Editing a helical minibinder against the molybdopterin synthase catalytic subunit

The site on the molybdopterin synthase catalytic subunit from Botrimarina posed a problem of mixed chemistry. Aromatic and aliphatic side chains lay beside a helix bearing both arginines and glutamate, so a binder had to cover greasy surface while accommodating charges of either sign.

Target sequence: MSDSAISVQLVTGPIGPSRPLLACDAGAVLLFEGIVRPTENGEPLDALDYEAYEPLTTRELQRLANRTLTDFGLIAMRVEHSVGCVAAGQVSFRLIVAAAHRAEAIGAIDRFINQMKQSIPLWKMPVYRLSND

The starting binder, 72 residues long: QSFEEAMRERFDKIISSNGSKREKIKEFNKLLAKMYEYILEAEEKGDDEELEELEEMLRSMVREFKEIMGLR

Predicted structure:
Amino acid sequence: MSDSAISVQLVTGPIGPSRPLLACDAGAVLLFEGIVRPTENGEPLDALDYEAYEPLTTRELQRLANRTLTDFGLIAMRVEHSVGCVAAGQVSFRLIVAAAHRAEAIGAIDRFINQMKQSIPLWKMPVYRLSND
Amino acid sequence: QSFEEAMRERFDKIISSNGSKREKIKEFNKLLAKMYEYILEAEEKGDDEELEELEEMLRSMVREFKEIMGLR
């Protein structure tokens, strides 16, 4: 059931505690977390509200993960992205990759994140702090 | 008018409209839904060439929309 090399999940709200990515024969396992910062465009930020268009957003993330795993020869990938409201300080994105060596894992993470931000139909909308605070 | 031309025309109207960022995203998602209908049809027919063309068009339009709207 869970023996797929790739797992992609949209999570309502902030992403919870990580669980290990178990990958036989991995020499490197790298984790990247996107954390909502307390500012956006120079303004105080309460949260980011992420809007997806399902099932297309998941389909496109799955396609990107498949291409990344293949192009970099990865052993496994886990992609989690928030939808809905994620407060400043909480995790909105988690990417774990397993590879034989660190070079392909590092490259894969960098390229995946750049391509996700460019072409995945997932919309980041700031929720700014009201000035009366 | 080809499907690509129709989708480009709708995209341009969304960009040039007077709507808010959220309203433009809503309209763009409707455009994506239409492209997705065609993607599913191409996939069911096994038309791999059409499928690749449609998926590239979708990715290209999402990229362009995010750049224009500052949504990356």
């Amino acid at each position: 059931m869970s023996d797929s090399a790739i797992s992609v999940q949209l999570v309502t709200g902030p992403i919870g505690p990580s669980r290990p990515l178990l990958a036989c024969d991995a020499g490197a396992v790298l984790l990247f977390e996107g954390i909502v910062r307390p500012t956006e465009n120079g303004e105080p930020l309460d949260a980011l509200d992420y809007e997806a268009y399902e099932p297309l957003t998941t389909r496109e993330l799955q396609r990107l993960a498949n291409r990344t795993l293949t192009d970099f020869g990865l052993i496994a990938m886990r992609v989690e992205h928030s939808v809905g409201c994620v407060a400043a300080g909480q995790v909105s994105f988690r990417l774990i990759v397993a590879a034989a060596h660190r070079a392909e894992a590092i490259g894969a993470i960098d390229r995946f994140i750049n391509q996700m931000k460019q072409s995945i139909p997932l919309w980041k909308m700031p929720v700014y702090r009201l000035s009366n605070d | 008018q080809s499907f690509e031309e129709a989708m480009r025309e709708r995209f341009d109207k969304i960009i040039s409209s007077n709507g808010s960022k959220r309203e433009k995203i809503k309209e763009f998602n409707k455009l994506l839904a239409k492209m997705y209908e065609y993607i599913l049809e191409a996939e069911e027919k096994g038309d791999d060439e059409e499928l690749e063309e449609l998926e590239e068009m979708l990715r290209s339009m999402v990229r362009e929309f995010k750049e224009i709207m500052g949504l990356r």

All structures and outcomes described here were computed, and none was confirmed by experiment.

The binder faced the target with its second and third helices. Each round edited the running best, initially the starting design, and was compared with it.

Round 1. With binder Glu55 to Asp, Arg59 to Gln and Leu71 to Asp, predicted binding was essentially unchanged, and the edits were not kept. Asp55, on the third helix, retained the salt bridge to target Arg59 and added one to target Arg63. Gln59 removed a positive charge near that same Arg63 but gave up packing against it and target Ser119, so gains and losses may have cancelled. Position 71, in the tail, only grazed the target either way.

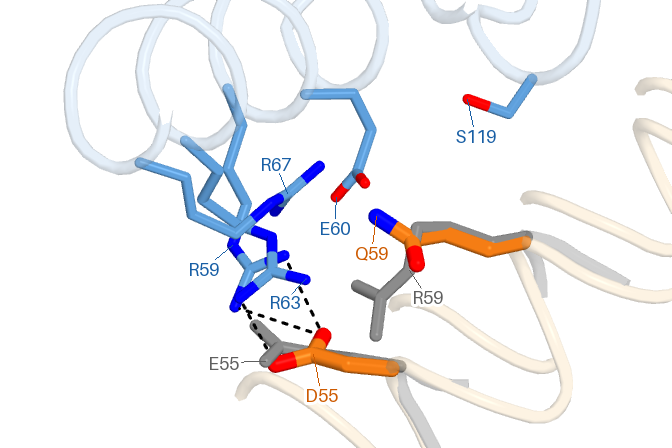
Binder Glu55 to Asp and Arg59 to Gln near target Arg59, Glu60, Arg63, Arg67 and Ser119, with old side chains gray, new ones orange and target residues blue. In every panel, a dashed line is a polar contact in that particular model; the discussion ignores those that don't recur across predictions.

Round 2. Binder Asn29 to Gln, Ile39 to Arg and Leu58 to Ala gave a design expected to be a much weaker binder, and it was dropped. On the second helix, Gln29 hydrogen-bonded to target Glu51 instead of Trp123, while Arg39 paired with target Glu60 but sat near the like charge of target Arg63. Ala58 lost the leucine's packing on target Leu56 and Glu60, plausibly leaving a hollow, though the edits could not be separated.

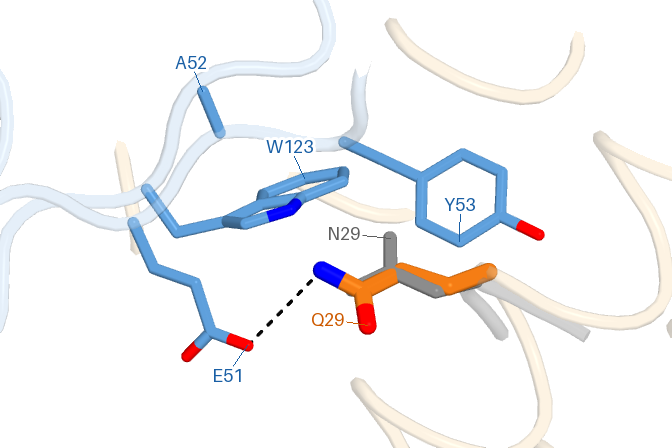
Binder Asn29 to Gln with target Glu51, Ala52, Tyr53 and Trp123.

Round 3. Binder Lys21 to Gln, Tyr36 to Leu and Leu71 to Met improved predicted binding, and this became the running best. Met71 packed on target Trp123, which the leucine had only brushed. Leu36 kept target Leu56 but shed the tyrosine's contacts with Pro55 and Arg59, and Gln21 eased away from target Met125. Flexible methionine suits an indole surface, but the gain belonged to the edits as a set.

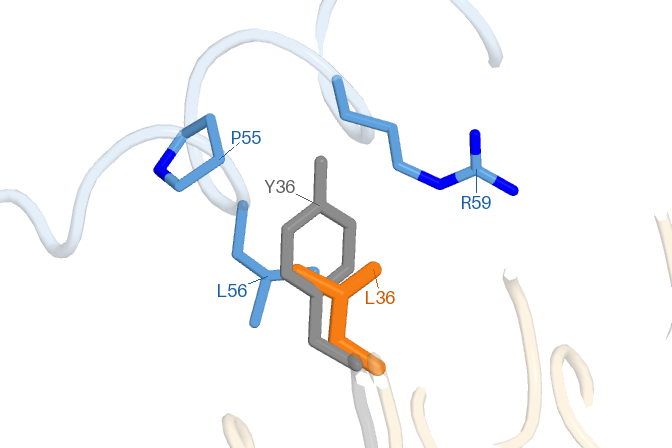
Binder Tyr36 to Leu with target Pro55, Leu56 and Arg59.

Round 4. Binder Asn29 to Phe, Ala33 to Val and Glu55 to Asn were expected to reduce affinity sharply and were discarded. Phe29 still lay against target Tyr53 but could not hydrogen-bond to Trp123, and Val33 lost the alanine's contact with Tyr53. Asn55 replaced salt bridges to target Arg59 and Arg63 with a hydrogen bond to the former. Binder Arg22 and Ile25 also lost packing on the target strand, suggesting that the second helix sat less well.

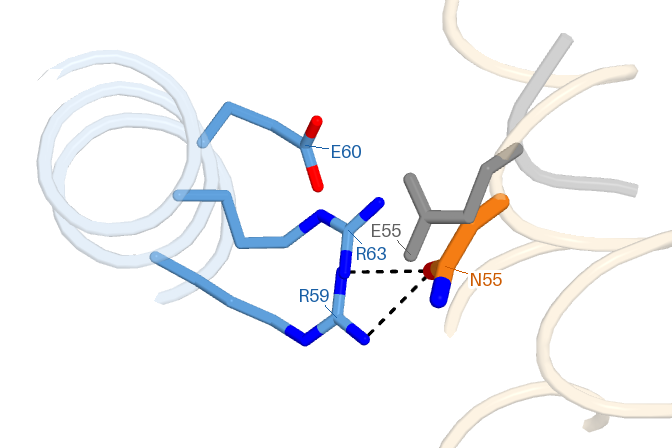
Binder Glu55 to Asn with target Arg59, Glu60 and Arg63.

Round 5. Binder Glu49 to Ala left predicted binding about the same and was not adopted. Neither side chain at this third-helix position made steady contact with the target.

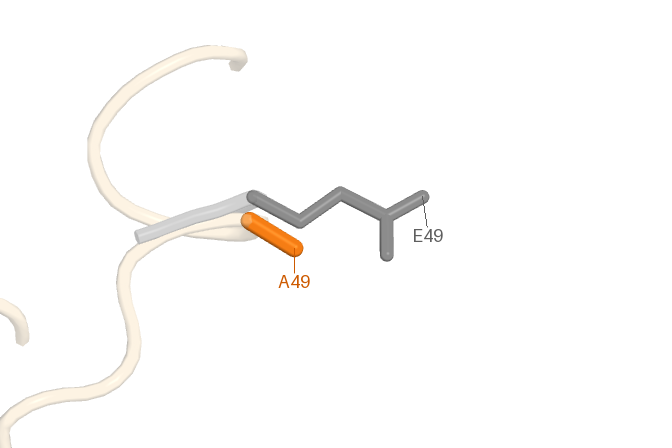
Binder Glu49 to Ala, with no target residue near enough to draw.

Round 6. After binder Arg59 to Tyr, the design was predicted to bind more tightly and took over as the running best. The arginine had packed on target Ser119 but lay close to the positive charge of target Arg67. Tyrosine kept Ser119, packed on Arg67 and hydrogen-bonded to both Arg67 and target Glu60. A neutral ring whose hydroxyl can donate and accept probably suited this mixed patch, and since glutamine had brought no gain in round 1, removing the charge may not have been enough.

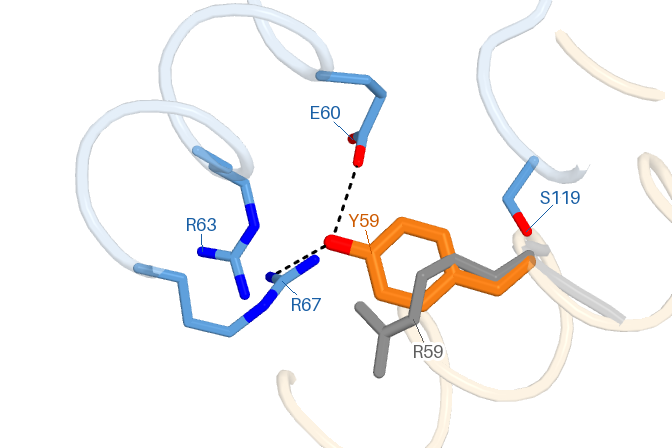
Binder Arg59 to Tyr with target Glu60, Arg63, Arg67 and Ser119.

Round 7. Binder Val62 to Ile reduced predicted binding, so valine stayed. It had packed on target Ser119, Pro121 and Trp123. Isoleucine lost Trp123, as did binder Leu32, suggesting that the extra carbon disturbed a close fit.

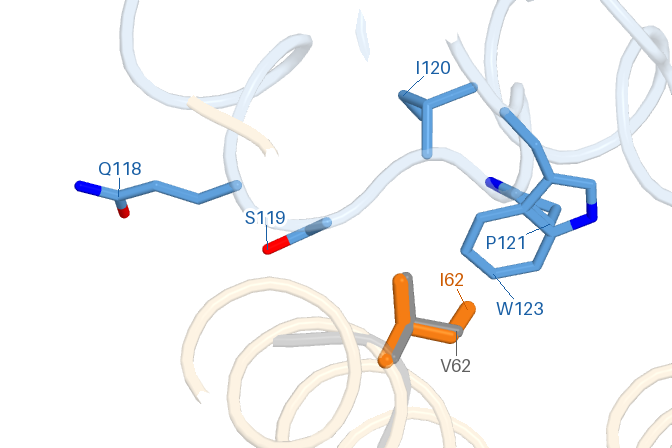
Binder Val62 to Ile with target Ser119, Pro121 and Trp123.

Round 8. Binder Gln21 to Leu made no appreciable difference to predicted binding and was set aside. Both side chains merely skimmed target Met125. Binder Arg22 lost a salt bridge to target Glu51 without evident cost.

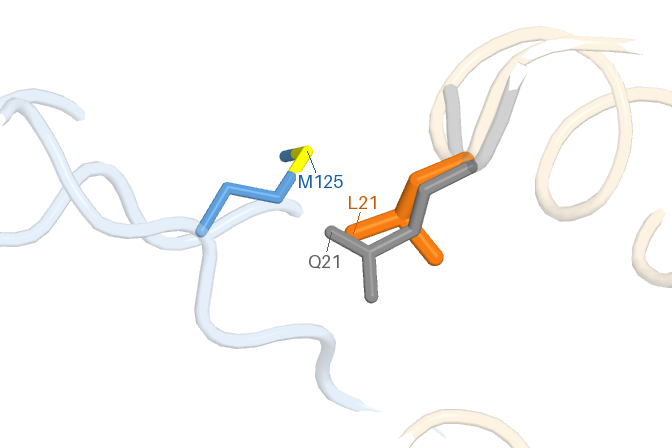
Binder Gln21 to Leu with target Met125.

Round 9. Binder Ala33 to Ser and Glu43 to Tyr produced a design expected to be a weaker binder, which was not kept. Ser33 still packed on target Tyr53, whereas Tyr43 gave up the salt bridge to target Arg59 and found no steady partner. The lost ion pair was the more visible cause, although a polar serine against the ring may have contributed.

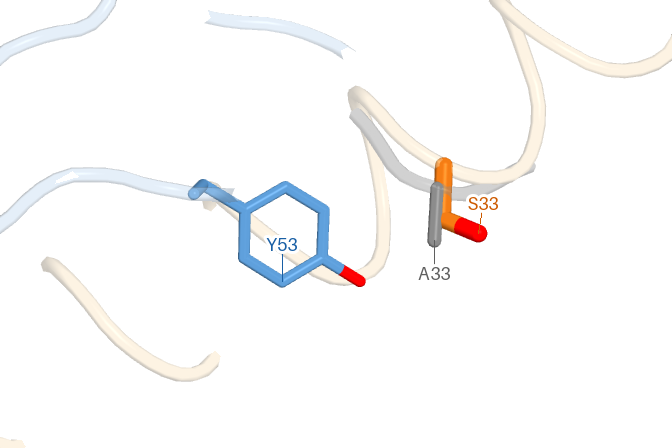
Binder Ala33 to Ser with target Tyr53.

Round 10. With binder Phe28 to His, Glu55 to Asp and Phe65 to Met, predicted binding was greatly reduced, and the running best stood. His28 and Met65 still touched target Trp123, but with smaller side chains, one of them polar, and binder Leu32 slipped off that ring. Asp55 bridged only to target Arg63, and binder Tyr59 lost its hydrogen bond to target Glu60. Since Asp55 had been tolerated in round 1, poorer hydrophobic cover of Trp123 seemed the likelier explanation.

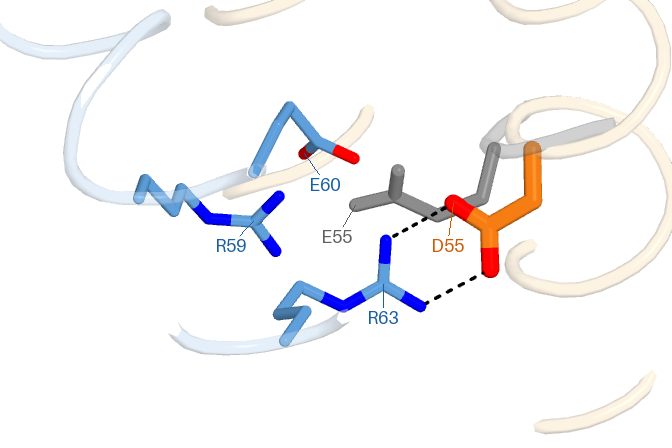
Binder Glu55 to Asp with target Arg59, Glu60 and Arg63.

Round 11. Binder Arg22 to Glu, Glu55 to Phe and Arg63 to Lys were expected to reduce affinity and went no further. Reversing the charge at 22 removed salt bridges to target Asp49 and Glu51. Phe55 packed on target Glu60 and Arg63 without ion pairing, while Lys63 kept the contact with target Gln118. Binder Tyr59 also lost its hydrogen bonds, so several causes were possible.

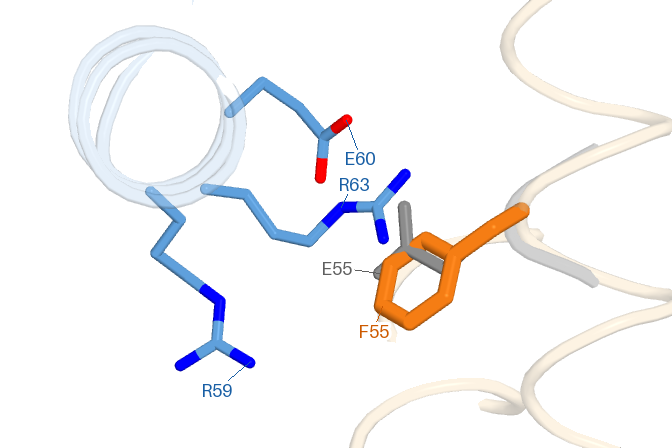
Binder Glu55 to Phe with target Arg59, Glu60 and Arg63.

Round 12. The design with binder Arg22 to Phe and Leu58 to Arg was predicted to bind far more weakly and was rejected. Phe22 kept target Met125 but not the salt bridges. Arg58 paired with target Glu60 yet left Leu56, and neighbouring binder Tyr59 lost its hydrogen bonds to target Glu60 and Arg67. The new ion pair apparently could not repay these losses.

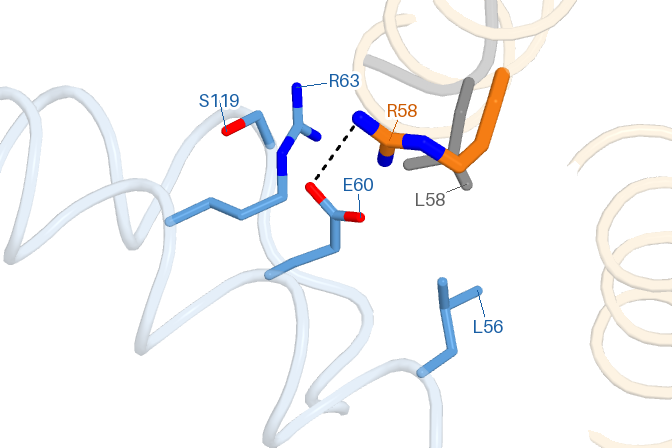
Binder Leu58 to Arg with target Leu56, Glu60, Arg63 and Ser119.

Round 13. Binder Phe28 to Met and Arg72 to Leu were expected to enhance affinity, and both entered the running best. Met28 preserved nonpolar packing on target Trp123. The terminal residue traded a backbone hydrogen bond to target Lys124 for packing on target Gln118. Removing a positive charge near target lysines may have helped, but neither edit was tried alone.

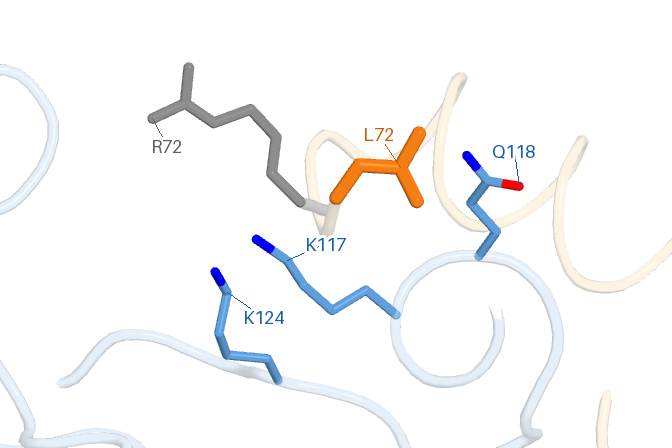
Binder Arg72 to Leu with target Lys117, Gln118 and Lys124.

Round 14. For binder Ile39 to Met and Glu55 to Arg, predicted binding held level, and neither was retained. Position 39 stayed at the fringe. Arg55 exchanged salt bridges to target Arg59 and Arg63 for one to target Glu60, while binder Leu32 and Tyr59 gained packing. With both charges nearby, position 55 seemed able to find a partner with either sign.

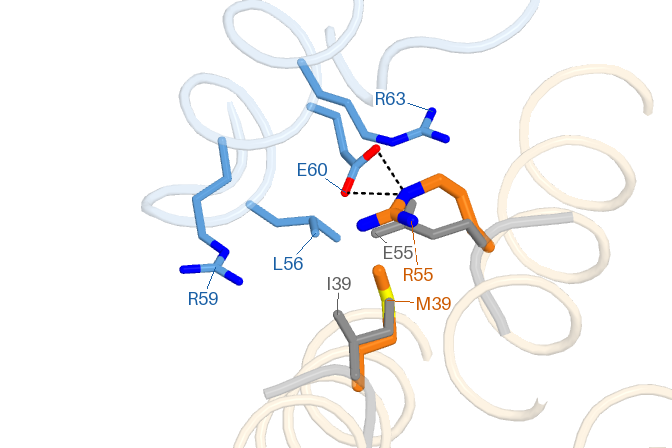
Binder Glu55 to Arg and Ile39 to Met with target Leu56, Arg59, Glu60 and Arg63.

Round 15. Binder Ala33 to Gln and Leu58 to Phe lowered predicted binding severely and were abandoned. Gln33 stayed on target Tyr53. Phe58 kept target Leu56 and reached Tyr53 and Pro121 instead of Glu60, while binder Leu32 lost Leu56 and binder Ile25 lost target Trp123. The added bulk probably shifted the binder out of a better fit.

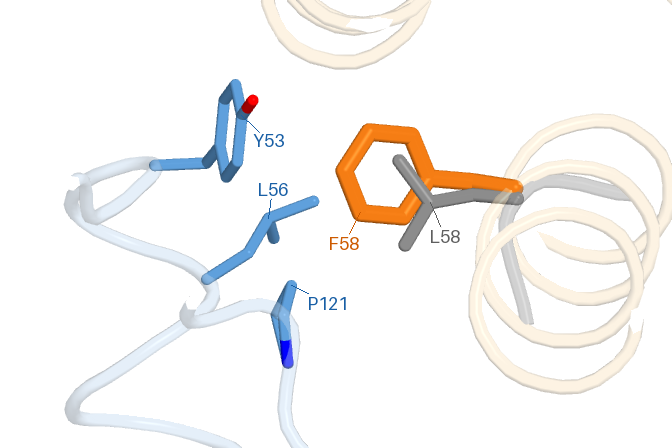
Binder Leu58 to Phe with target Tyr53, Leu56 and Pro121, the old binder laid onto the new pose.

Round 16. Binder Glu43 to Asp left predicted binding effectively unchanged, and glutamate remained. The shorter acid still formed the salt bridge to target Arg59, suggesting that charge mattered more than length here.

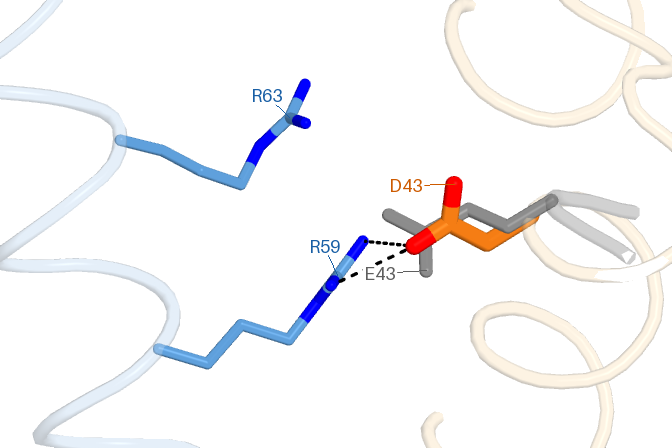
Binder Glu43 to Asp with target Arg59 and Arg63.

Round 17. With binder Ile25 to Val and Val62 to Ile, the design was expected to be a weaker binder and was not taken forward. Val25 kept target Trp123 but no longer reached Met125. Ile62 retained all the valine's partners this time, so its contacts showed no reason for a penalty, though it had also lowered predicted binding on its own in round 7.

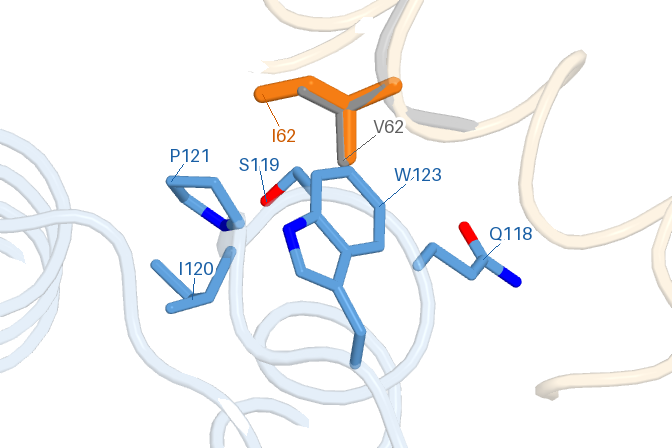
Binder Val62 to Ile with target Gln118, Ser119, Ile120, Pro121 and Trp123.

The best design overall came from round 13 and carried Lys21 to Gln, Phe28 to Met, Tyr36 to Leu, Arg59 to Tyr, Leu71 to Met and Arg72 to Leu. It was predicted to bind much more tightly than the starting design, with a confidently modelled interface.

Final sequence: QSFEEAMRERFDKIISSNGSQREKIKEMNKLLAKMLEYILEAEEKGDDEELEELEEMLYSMVREFKEIMGML

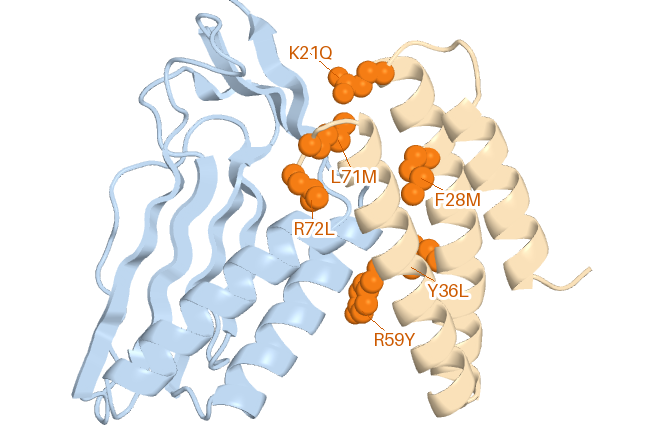
The final complex, with the target pale blue, the binder pale orange and side chains that differ from the start as orange spheres.

The predictions favored close nonpolar packing around target Trp123, supplied by binder Ile25, Met28, Leu32, Val62, Phe65 and Met71, and on target Leu56, supplied by binder Leu32, Leu36 and Leu58. Hydrogen bonds bordered this patch, from binder Asn29 to target Glu51 and Trp123, and from binder Lys66, never edited, to the backbone of target Lys117, Ile120 and Leu122. Along the target's charged helix, the predictions favored tyrosine at binder position 59, between target Glu60 and Arg67, and an acid at 43 facing target Arg59, while 55 appeared to tolerate either charge.

They disfavored enlarging binder Val62 even by one carbon. Every design that replaced binder Arg22, Asn29, Ala33 or Leu58 was also predicted to bind more weakly, although those edits always came with others. On this evidence, the models favored keeping a basic residue at 22, a short amide at 29, a tiny side chain at 33 and a medium aliphatic one at 58, and avoiding new bulk or salt bridges that came at the expense of existing packing.